Biochemist: Which surface does this minibinder cover? The target is a YbaB/EbfC family DNA-binding protein from Saccharopolyspora.

Target: MNINLQAQLDQAMHELTAQQQRIQELEEELRNRTVTVRSKDRMVSATVDSSGGLTKLEFHDERYRSMAKAELADAIVKVTTDARTEMNTQVNKIVEPSVGDVEEMREALRDGSNWSDFLAPLLKMQQEASSWTGMGRRDG

Starting binder: SDKSKEIIERMLKIIRKLARVNPKHKIQLIVLTIDMFAVAKLLKVVEKIEKSLGDDEEIVIEFDPDFDGNKVKVTVRVKITKRKKH

In silico complex, binder last:
């Protein structure tokens, strides 16, 4: 057995284990994070989770009782959209430390290695995962 | 190697399945995508080392994805072993 090769393998395994621990911590933080946005007139707040799910609407005074239905609906849509936008910003910040590992892989693929065709689907999936942070690209 | 390609293909299949189910899996998709890149980085090192192994050596890779409905955990174990006598 080549001791240098075993040491290289051991180091790569250590790096994987360390990264997976950071990923586990990342998952927990994402799972527990919420964002609340209050409207400019301070009448209504929306709270969303890290997947962009609306978990709470809160009315802070009685003005909603005298609003036209369309006006109230627009206020709710606006504050919900703003909460989702802020959540997307916070999620991107939380995942940013892991972007360095992805950038290293992109550079490795650019060197013309036999891995480029093999790993290109992973790069595409990372781009798609970044768009899932509540931006709503689907027909809905 | 063929084993490395198999592992990546299995992870891609899992990601595609999760992406089809609904938006509730966004956290799992983000986490699994980052995990796949970490695993791919290891597998690239493994492939490099395989080219330097003696004829009496091989690398054994154990890949164990575990899905608990709401959580995705991927375990990979890698070691160099002696080939069995033929």
């Amino acid at each position: 057995m080549n001791i240098n090769l075993q040491a290289q393998l051991d180091q790569a395994m250590h790096e994987l284990t360390a990264q997976q621990q950071r990923i586990q911590e990342l998952e927990e933080e994402l799972r527990n994070r919420t964002v609340t946005v209050r409207s400019k007139d301070r009448m209504v707040s929306a709270t969303v989770d890290s997947s962009g799910g609306l978990t709470k609407l809160e009315f802070h005074d009685e003005r909603y009782r005298s609003m036209a239905k369309a006006e109230l609906a627009d206020a709710i849509v606006k504050v919900t959209t703003d909460a989702r936008t802020e959540m997307n910003t916070q999620v991107n910040k939380i995942v940013e430390p892991s972007v360095g590992d992805v950038e290293e892989m992109r550079e490795a693929l650019r060197d013309g290695s036999n891995w480029s065709d093999f790993l290109a689907p992973l790069l595409k999936m990372q781009q798609e995962a970044s768009s899932w942070t509540g931006m709503g690209r689907r027909d809905g | 190697s063929d084993k490395s390609k198999e592992i990546i293909e299995r992870m891609l299949k899992i990601i595609r399945k999760l992406a089809r189910v609904n938006p509730k899996h966004k956290i799992q998709l983000i986490v699994l995508t980052i995990d796949m890149f970490a695993v791919a980085k290891l597998l690239k090192v493994v492939e490099k080392i395989e080219k330097s192994l003696g004829d009496d050596e091989e690398i054994v890779i154990e890949f164990d994805p575990d899905f608990d409905g709401n959580k995705v955990k991927v375990t990979v174990r890698v070691k160099i072993t002696k080939r069995k006598k033929h």

Structural biologist: A largely hydrophobic one, formed by the target's long N-terminal helix and the helices toward its C-terminus. The binder's second helix makes most contacts, helped by its first helix and its strands. All structures and binding effects here are model predictions, so experiments might disagree.

Biochemist: Take binder Leu29 to Phe, in the second helix, where leucine rests on target Trp132. Is this variant predicted to strengthen or weaken binding?

Structural biologist: To weaken it greatly. The ring meets target Met125 and Ala129 instead of Trp132, and may be too bulky for this arrangement. The starting design remains the baseline, our best so far.

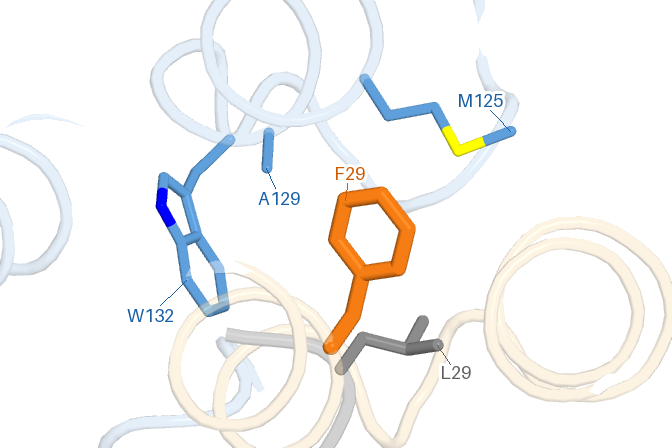
Leu29 to Phe near target Met125, Ala129 and Trp132, with the old side chain gray, the new orange and target residues blue. Dashes in these pictures mark polar contacts in a single prediction; the text counts only contacts that most of the models share.

Biochemist: Binder Ala40, on the same helix, only grazes target Trp115 and Leu119. Should Ala40 to Tyr go into affinity maturation?

Structural biologist: Yes, it is predicted to boost binding and becomes the baseline. The pose shifts, and tyrosine lies against target Met125 and Trp132 while hydrogen-bonding to Glu128. It probably fills space alanine cannot reach.

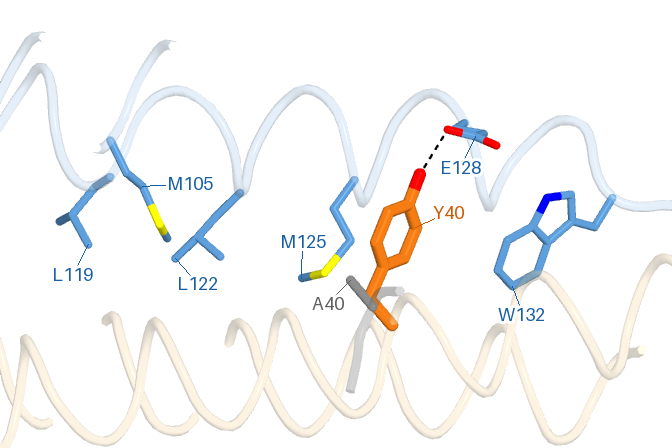
Ala40 to Tyr with target Met125, Glu128 and Trp132.

Biochemist: Now binder Lys5 to Val, Leu12 to Ile, Leu29 to Asn and Lys41 to Ile. On the target, Lys5 hydrogen-bonds to the Trp132 backbone, Leu12 touches Leu122 and Gln126, Leu29 touches Trp115, and Lys41 pairs with Asp101. Do we lose affinity?

Structural biologist: Yes, predicted affinity falls sharply, and no reliable binding arrangement emerges. Losing the lysines' polar interactions could matter, but no single replacement can be blamed.

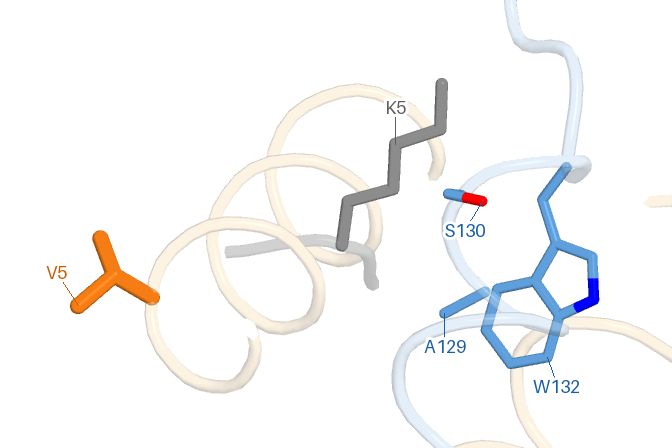
Lys5 to Val, laid onto the baseline pose, near target Ala129, Ser130 and Trp132.

Biochemist: What does binder Leu12 to Met do alone, in the first helix against target Leu122 and Gln126?

Structural biologist: Predicted binding stays about the same. Methionine keeps both partners, so a flexible hydrophobic chain apparently serves equally well. The baseline keeps leucine.

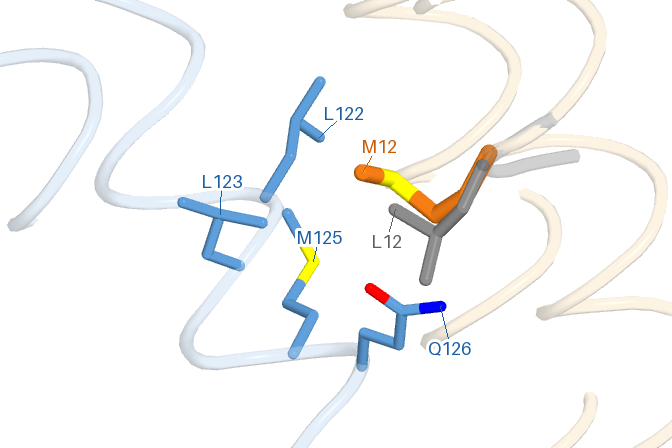
Leu12 to Met beside target Leu122 and Gln126.

Biochemist: Binder Thr33, in the second helix, sits against target Phe118 and Leu122. Should Thr33 to Ser go forward?

Structural biologist: No, it is predicted to undermine binding. The pose shifts and serine meets target Gln126 instead. Threonine's methyl probably helps hold the hydrophobic patch in this baseline.

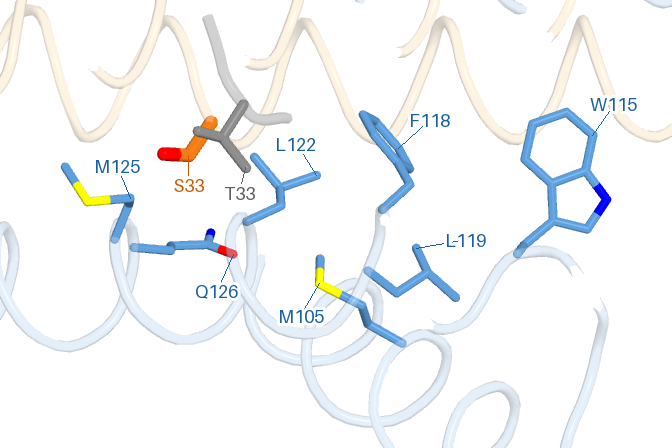
Thr33 to Ser near target Phe118, Leu122 and Gln126.

Biochemist: Nearby, binder Asp35 hydrogen-bonds to target Gln20 and touches Ile23. Does Asp35 to His cost affinity?

Structural biologist: No, predicted affinity is kept. Histidine touches both without the hydrogen bond, suggesting that bond is dispensable. With no gain, aspartate stays.

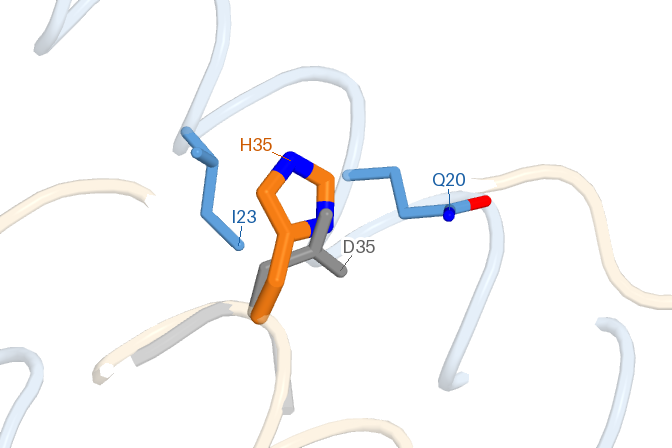
Asp35 to His with target Gln20 and Ile23.

Biochemist: Binder Leu53, in a loop, skims target Leu5, while Ile80, on the second strand, contacts target Leu5, Gln6 and Leu9. Do Leu53 to Asn and Ile80 to Lys strengthen or weaken binding?

Structural biologist: They are predicted to weaken it greatly. In a shifted pose, asparagine grazes target Met1 and lysine hydrogen-bonds to Gln6. Polar groups probably cover those target leucines poorly, though the two effects cannot be separated.

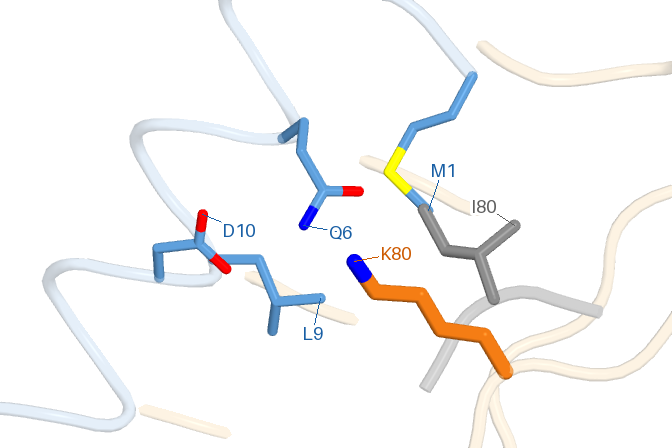
Ile80 to Lys near target Gln6 and Leu9, with the old binder laid onto the new pose.

Biochemist: Consider binder Ile27 to Met, Leu29 to Phe, Val78 to Ala and Ile80 to Gln. On the target, Ile27 touches Leu30, Ser50 and Val91; Leu29, Trp115; Val78, Leu9 and Met13; and Ile80, Leu5, Gln6 and Leu9. Should these go into maturation?

Structural biologist: No, predicted binding is far worse, and the binder cannot be placed with confidence. Altering several hydrophobic contacts at once may be too disruptive.

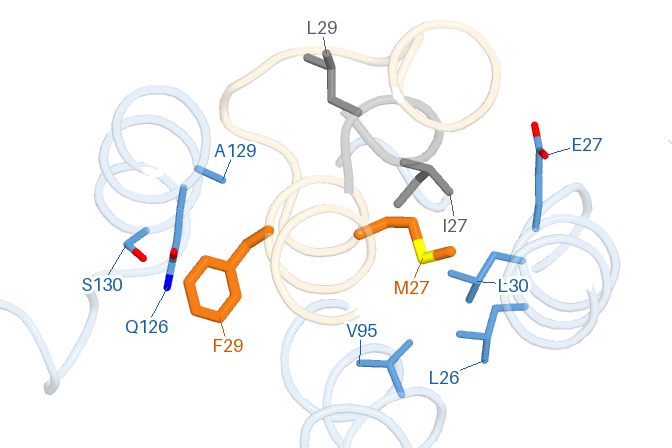
Ile27 to Met and Leu29 to Phe near target Leu30, Val95 and Ala129.

Biochemist: If we make only binder Val78 to Ala, on the strand facing target Leu9 and Met13, do we lose affinity?

Structural biologist: Yes, predicted affinity falls. Alanine keeps Leu9 but loses Met13, and the pose shifts. It seems too short to span both.

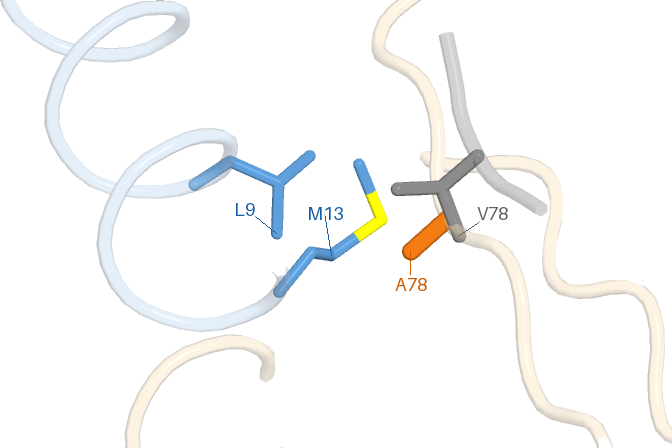
Val78 to Ala with target Leu9 and Met13.

Biochemist: In the binder's second helix, Lys26 hydrogen-bonds to target Asn88 and Glu47 leans on target Trp132. Which way do Lys26 to Val and Glu47 to Leu move binding?

Structural biologist: The prediction is much weaker binding. The pose changes, putting valine against target Ala129 and Trp132, and leucine against Trp115. These long, charged side chains may help set the binder's orientation.

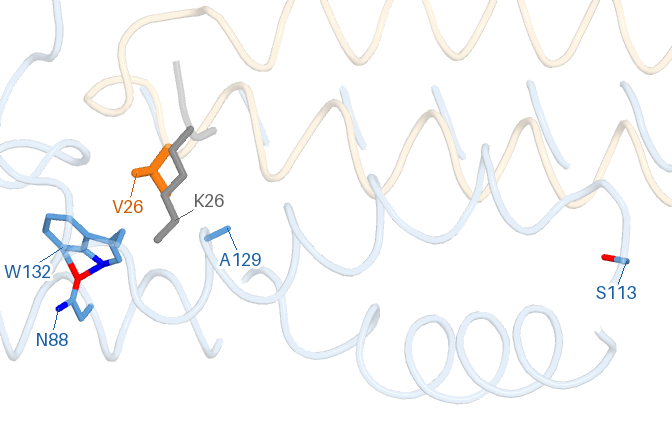
Lys26 to Val with target Asn88, Ala129 and Trp132.

Biochemist: Binder Leu12 touches target Leu122 and Gln126, and binder Phe37 touches target Val102 and Met105. Should Leu12 to Pro with Phe37 to Leu go forward?

Structural biologist: No, the pair is predicted to undermine binding. In a shifted pose, proline meets target Asn114 and Trp115, and leucine meets Val99, Met105 and Leu119. Proline tends to disrupt helices, making it a suspect, but it isn't tested alone.

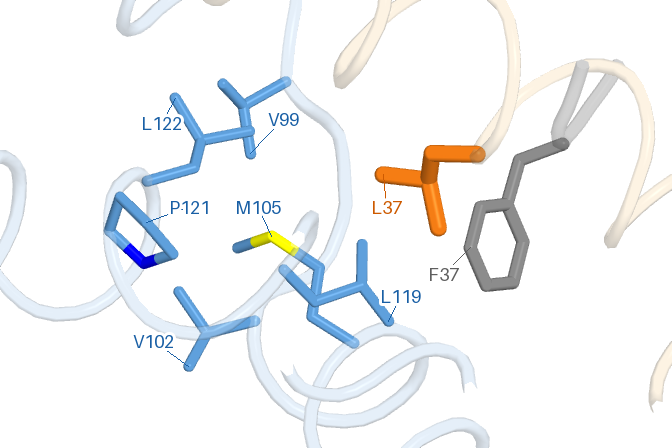
Phe37 to Leu among target Val99, Val102, Met105 and Leu119.

Biochemist: Binder Ile27 contacts target Leu30, Ser50 and Val91, and Lys71, in a binder loop, contacts target Glu27. Do Ile27 to Val and Lys71 to Ala cost affinity?

Structural biologist: Yes, predicted affinity drops. Valine retains only target Leu30, and alanine has no lasting partner. Either shortening could be responsible.

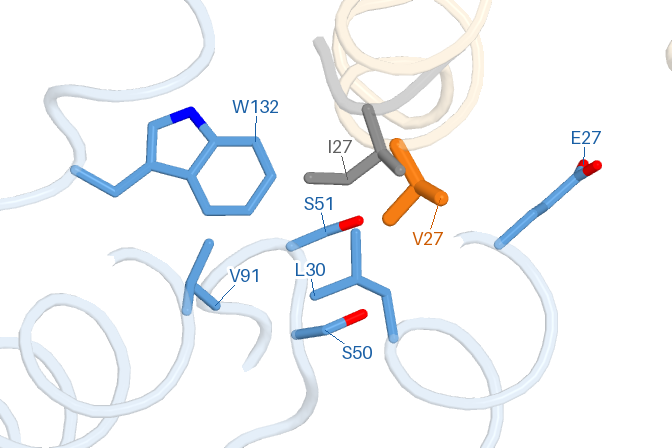
Ile27 to Val near target Leu30, Ser50 and Val91.

Biochemist: Next, binder Lys26 to Arg, Ile34 to Leu, Met36 to Tyr and Asn70 to Glu. On the target, Lys26 hydrogen-bonds to Asn88; Ile34 touches Ile23, Ser98, Val99 and Phe118; Met36 brushes Met125; and Asn70, in a loop, brushes Glu27. Stronger or weaker?

Structural biologist: Predicted to be stronger, and this becomes the baseline. Tyr36 lies against target Leu122 and Met125, hydrogen-bonding to the Leu122 backbone. Leu34 trades target Phe118 for Leu26, while Arg26 and Glu70 make only light contact. The tyrosine plausibly helps, but the gain belongs to the set.

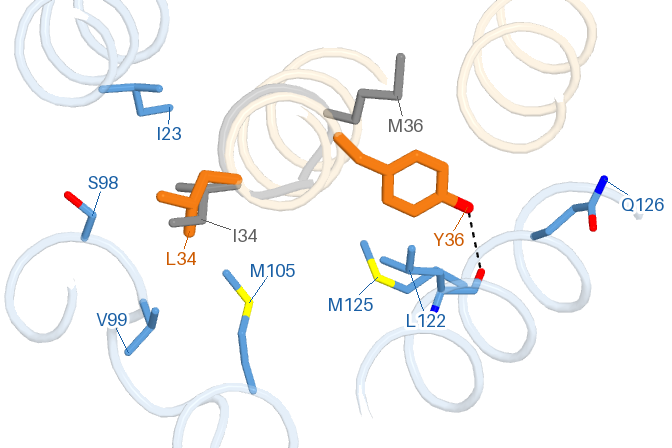
Ile34 to Leu and Met36 to Tyr near target Ile23, Val99, Leu122 and Met125.

Biochemist: Should binder Ala19 to Ser, Leu29 to Phe, Thr33 to Ser and Tyr36 to Phe go into maturation? Ala19, in the first helix, has no regular partner. Leu29 touches target Trp115, Thr33 touches target Met105 and Leu122, and Tyr36 has those new contacts.

Structural biologist: They're optional; predicted binding seems unaffected, so the baseline stands. Ser19 grazes target Leu119, Phe29 meets Trp115, Ser116 and Phe118, and Ser33 meets Phe118. Phe36 loses the hydrogen bond and most contact. Phe29 and Ser33 each hurt earlier, so their effects probably depend on pose and neighbors.

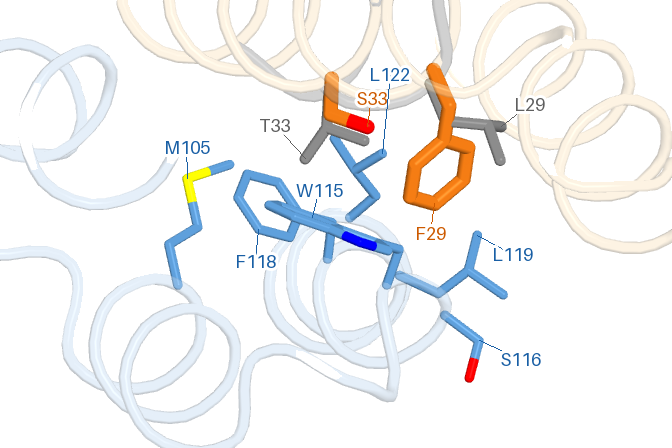
Thr33 to Ser and Leu29 to Phe near target Trp115, Ser116 and Phe118.

Biochemist: Binder Leu42, in the second helix, rests on target Ala12 and Met13. Do we lose affinity with Leu42 to Phe?

Structural biologist: Yes, predicted affinity falls, although the ring keeps both and adds target Leu16. Elsewhere, binder Leu12 loses target Leu122 and binder Phe37 loses target Val102, so the bulk may unsettle the wider fit.

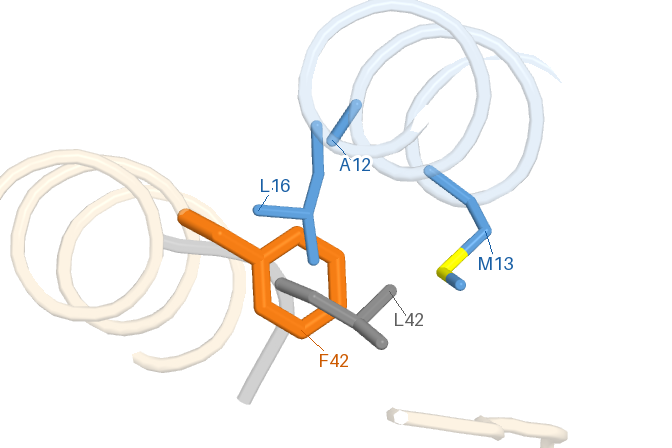
Leu42 to Phe against target Ala12, Met13 and Leu16.

Biochemist: Binder Phe37 now touches target Val102, Met105, Leu122 and Met125, while Ile59, on the binder's first strand, has no consistent partner. Do Phe37 to Leu and Ile59 to Leu strengthen or weaken binding?

Structural biologist: They are predicted to strengthen it, and both join the baseline. Leu37 sits among target Val99, Met105 and Met125, and Leu59 just reaches target Leu9. Leucine may fit this pocket better, at least without the earlier proline, though neither replacement is isolated.

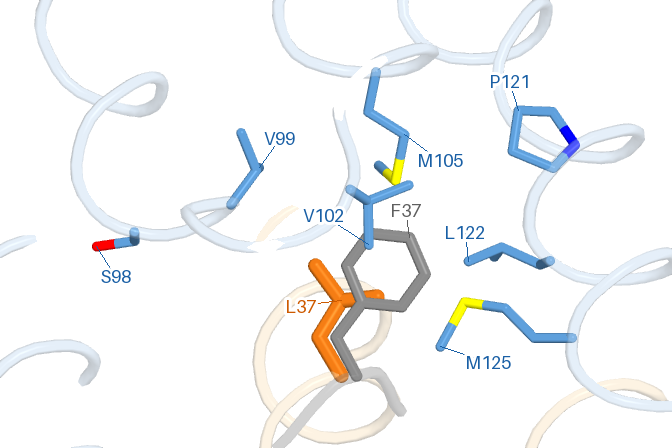
Phe37 to Leu among target Val99, Met105 and Met125.

Biochemist: In the binder's first helix, Glu9 touches target Gln126, and Leu12 touches target Leu122, Leu123 and Gln126. Should Glu9 to Asp with Leu12 to Met go forward?

Structural biologist: That's optional, as predicted binding is about unchanged. Aspartate hydrogen-bonds to Gln126 and methionine keeps leucine's partners, as conservative replacements often do. The baseline stays.

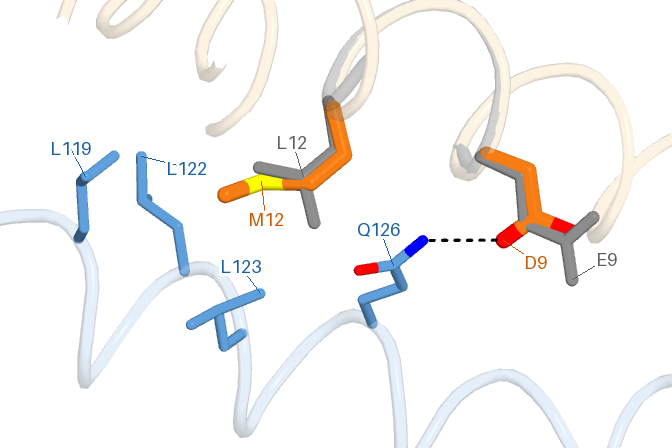
Leu12 to Met and Glu9 to Asp beside target Leu122, Leu123 and Gln126.

Biochemist: Neighboring binder Ile8 also touches target Gln126. Does Ile8 to Asn cost affinity?

Structural biologist: Yes, a great deal in the prediction. Asparagine finds no stable partner, the pose shifts, and binder Glu9 and Leu12 lose contacts too. Isoleucine's hydrophobic bulk probably helps seat this helix.

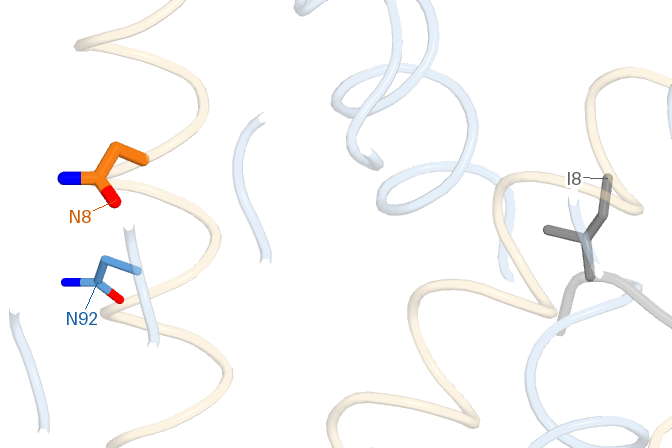
Ile8 to Asn near target Asn92, with the old binder laid onto the new pose.

Biochemist: Binder Leu43, in the second helix, grazes target Trp132. Binder Glu70 now forms a salt bridge and a backbone hydrogen bond with target Arg31. What do Leu43 to Glu and Glu70 to Asp do to binding?

Structural biologist: They are predicted to weaken it greatly. Neither new residue holds a contact, and the pose shifts. Aspartate may be too short for Arg31, or a charge at binder position 43 may disturb hydrophobic packing.

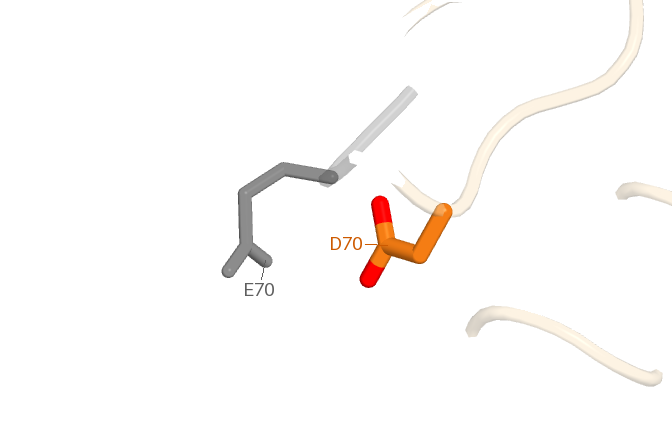
Glu70 to Asp, with the old binder laid onto the new pose and no target residue close enough to draw.

Biochemist: Which design is best overall?

Structural biologist: The baseline carrying Lys26 to Arg, Ile34 to Leu, Met36 to Tyr, Phe37 to Leu, Ala40 to Tyr, Ile59 to Leu and Asn70 to Glu. It is predicted to bind far better than the starting design, with a confidently modelled interface.

Its sequence: SDKSKEIIERMLKIIRKLARVNPKHRIQLIVLTLDYLAVYKLLKVVEKIEKSLGDDEELVIEFDPDFDGEKVKVTVRVKITKRKKH

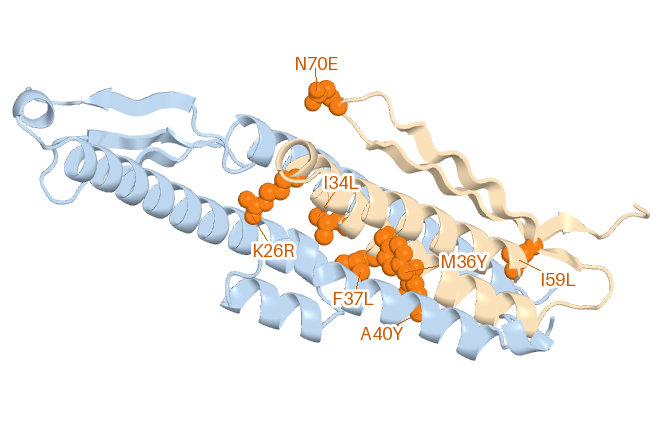
The final complex, target pale blue and binder pale orange, with side chains that differ from the start as orange spheres.

Biochemist: So what does this target want from a binder?

Structural biologist: The predictions favor well-fitted hydrophobic side chains. Binder Leu42, Val78 and Ile80 cover the target's N-terminal helix around Leu9 and Met13. Binder Ile27, Leu34 and Leu37 meet target Leu30, Ile23, Val99 and Met105, while binder Ile8 and leucine or methionine at 12 hold the region around target Gln126. The clearest single gain is binder Tyr40, against target Met125 and Trp132.

They also favor long, charged residues at the edges: binder Arg26 reaching target Ser50 and Asn88, and binder Glu70 pairing with target Arg31, though that evidence comes from combined replacements. They disfavor shrinking binder Val78, enlarging Leu42 or making Ile8 polar, and probably proline in the first helix or polar residues at binder position 80.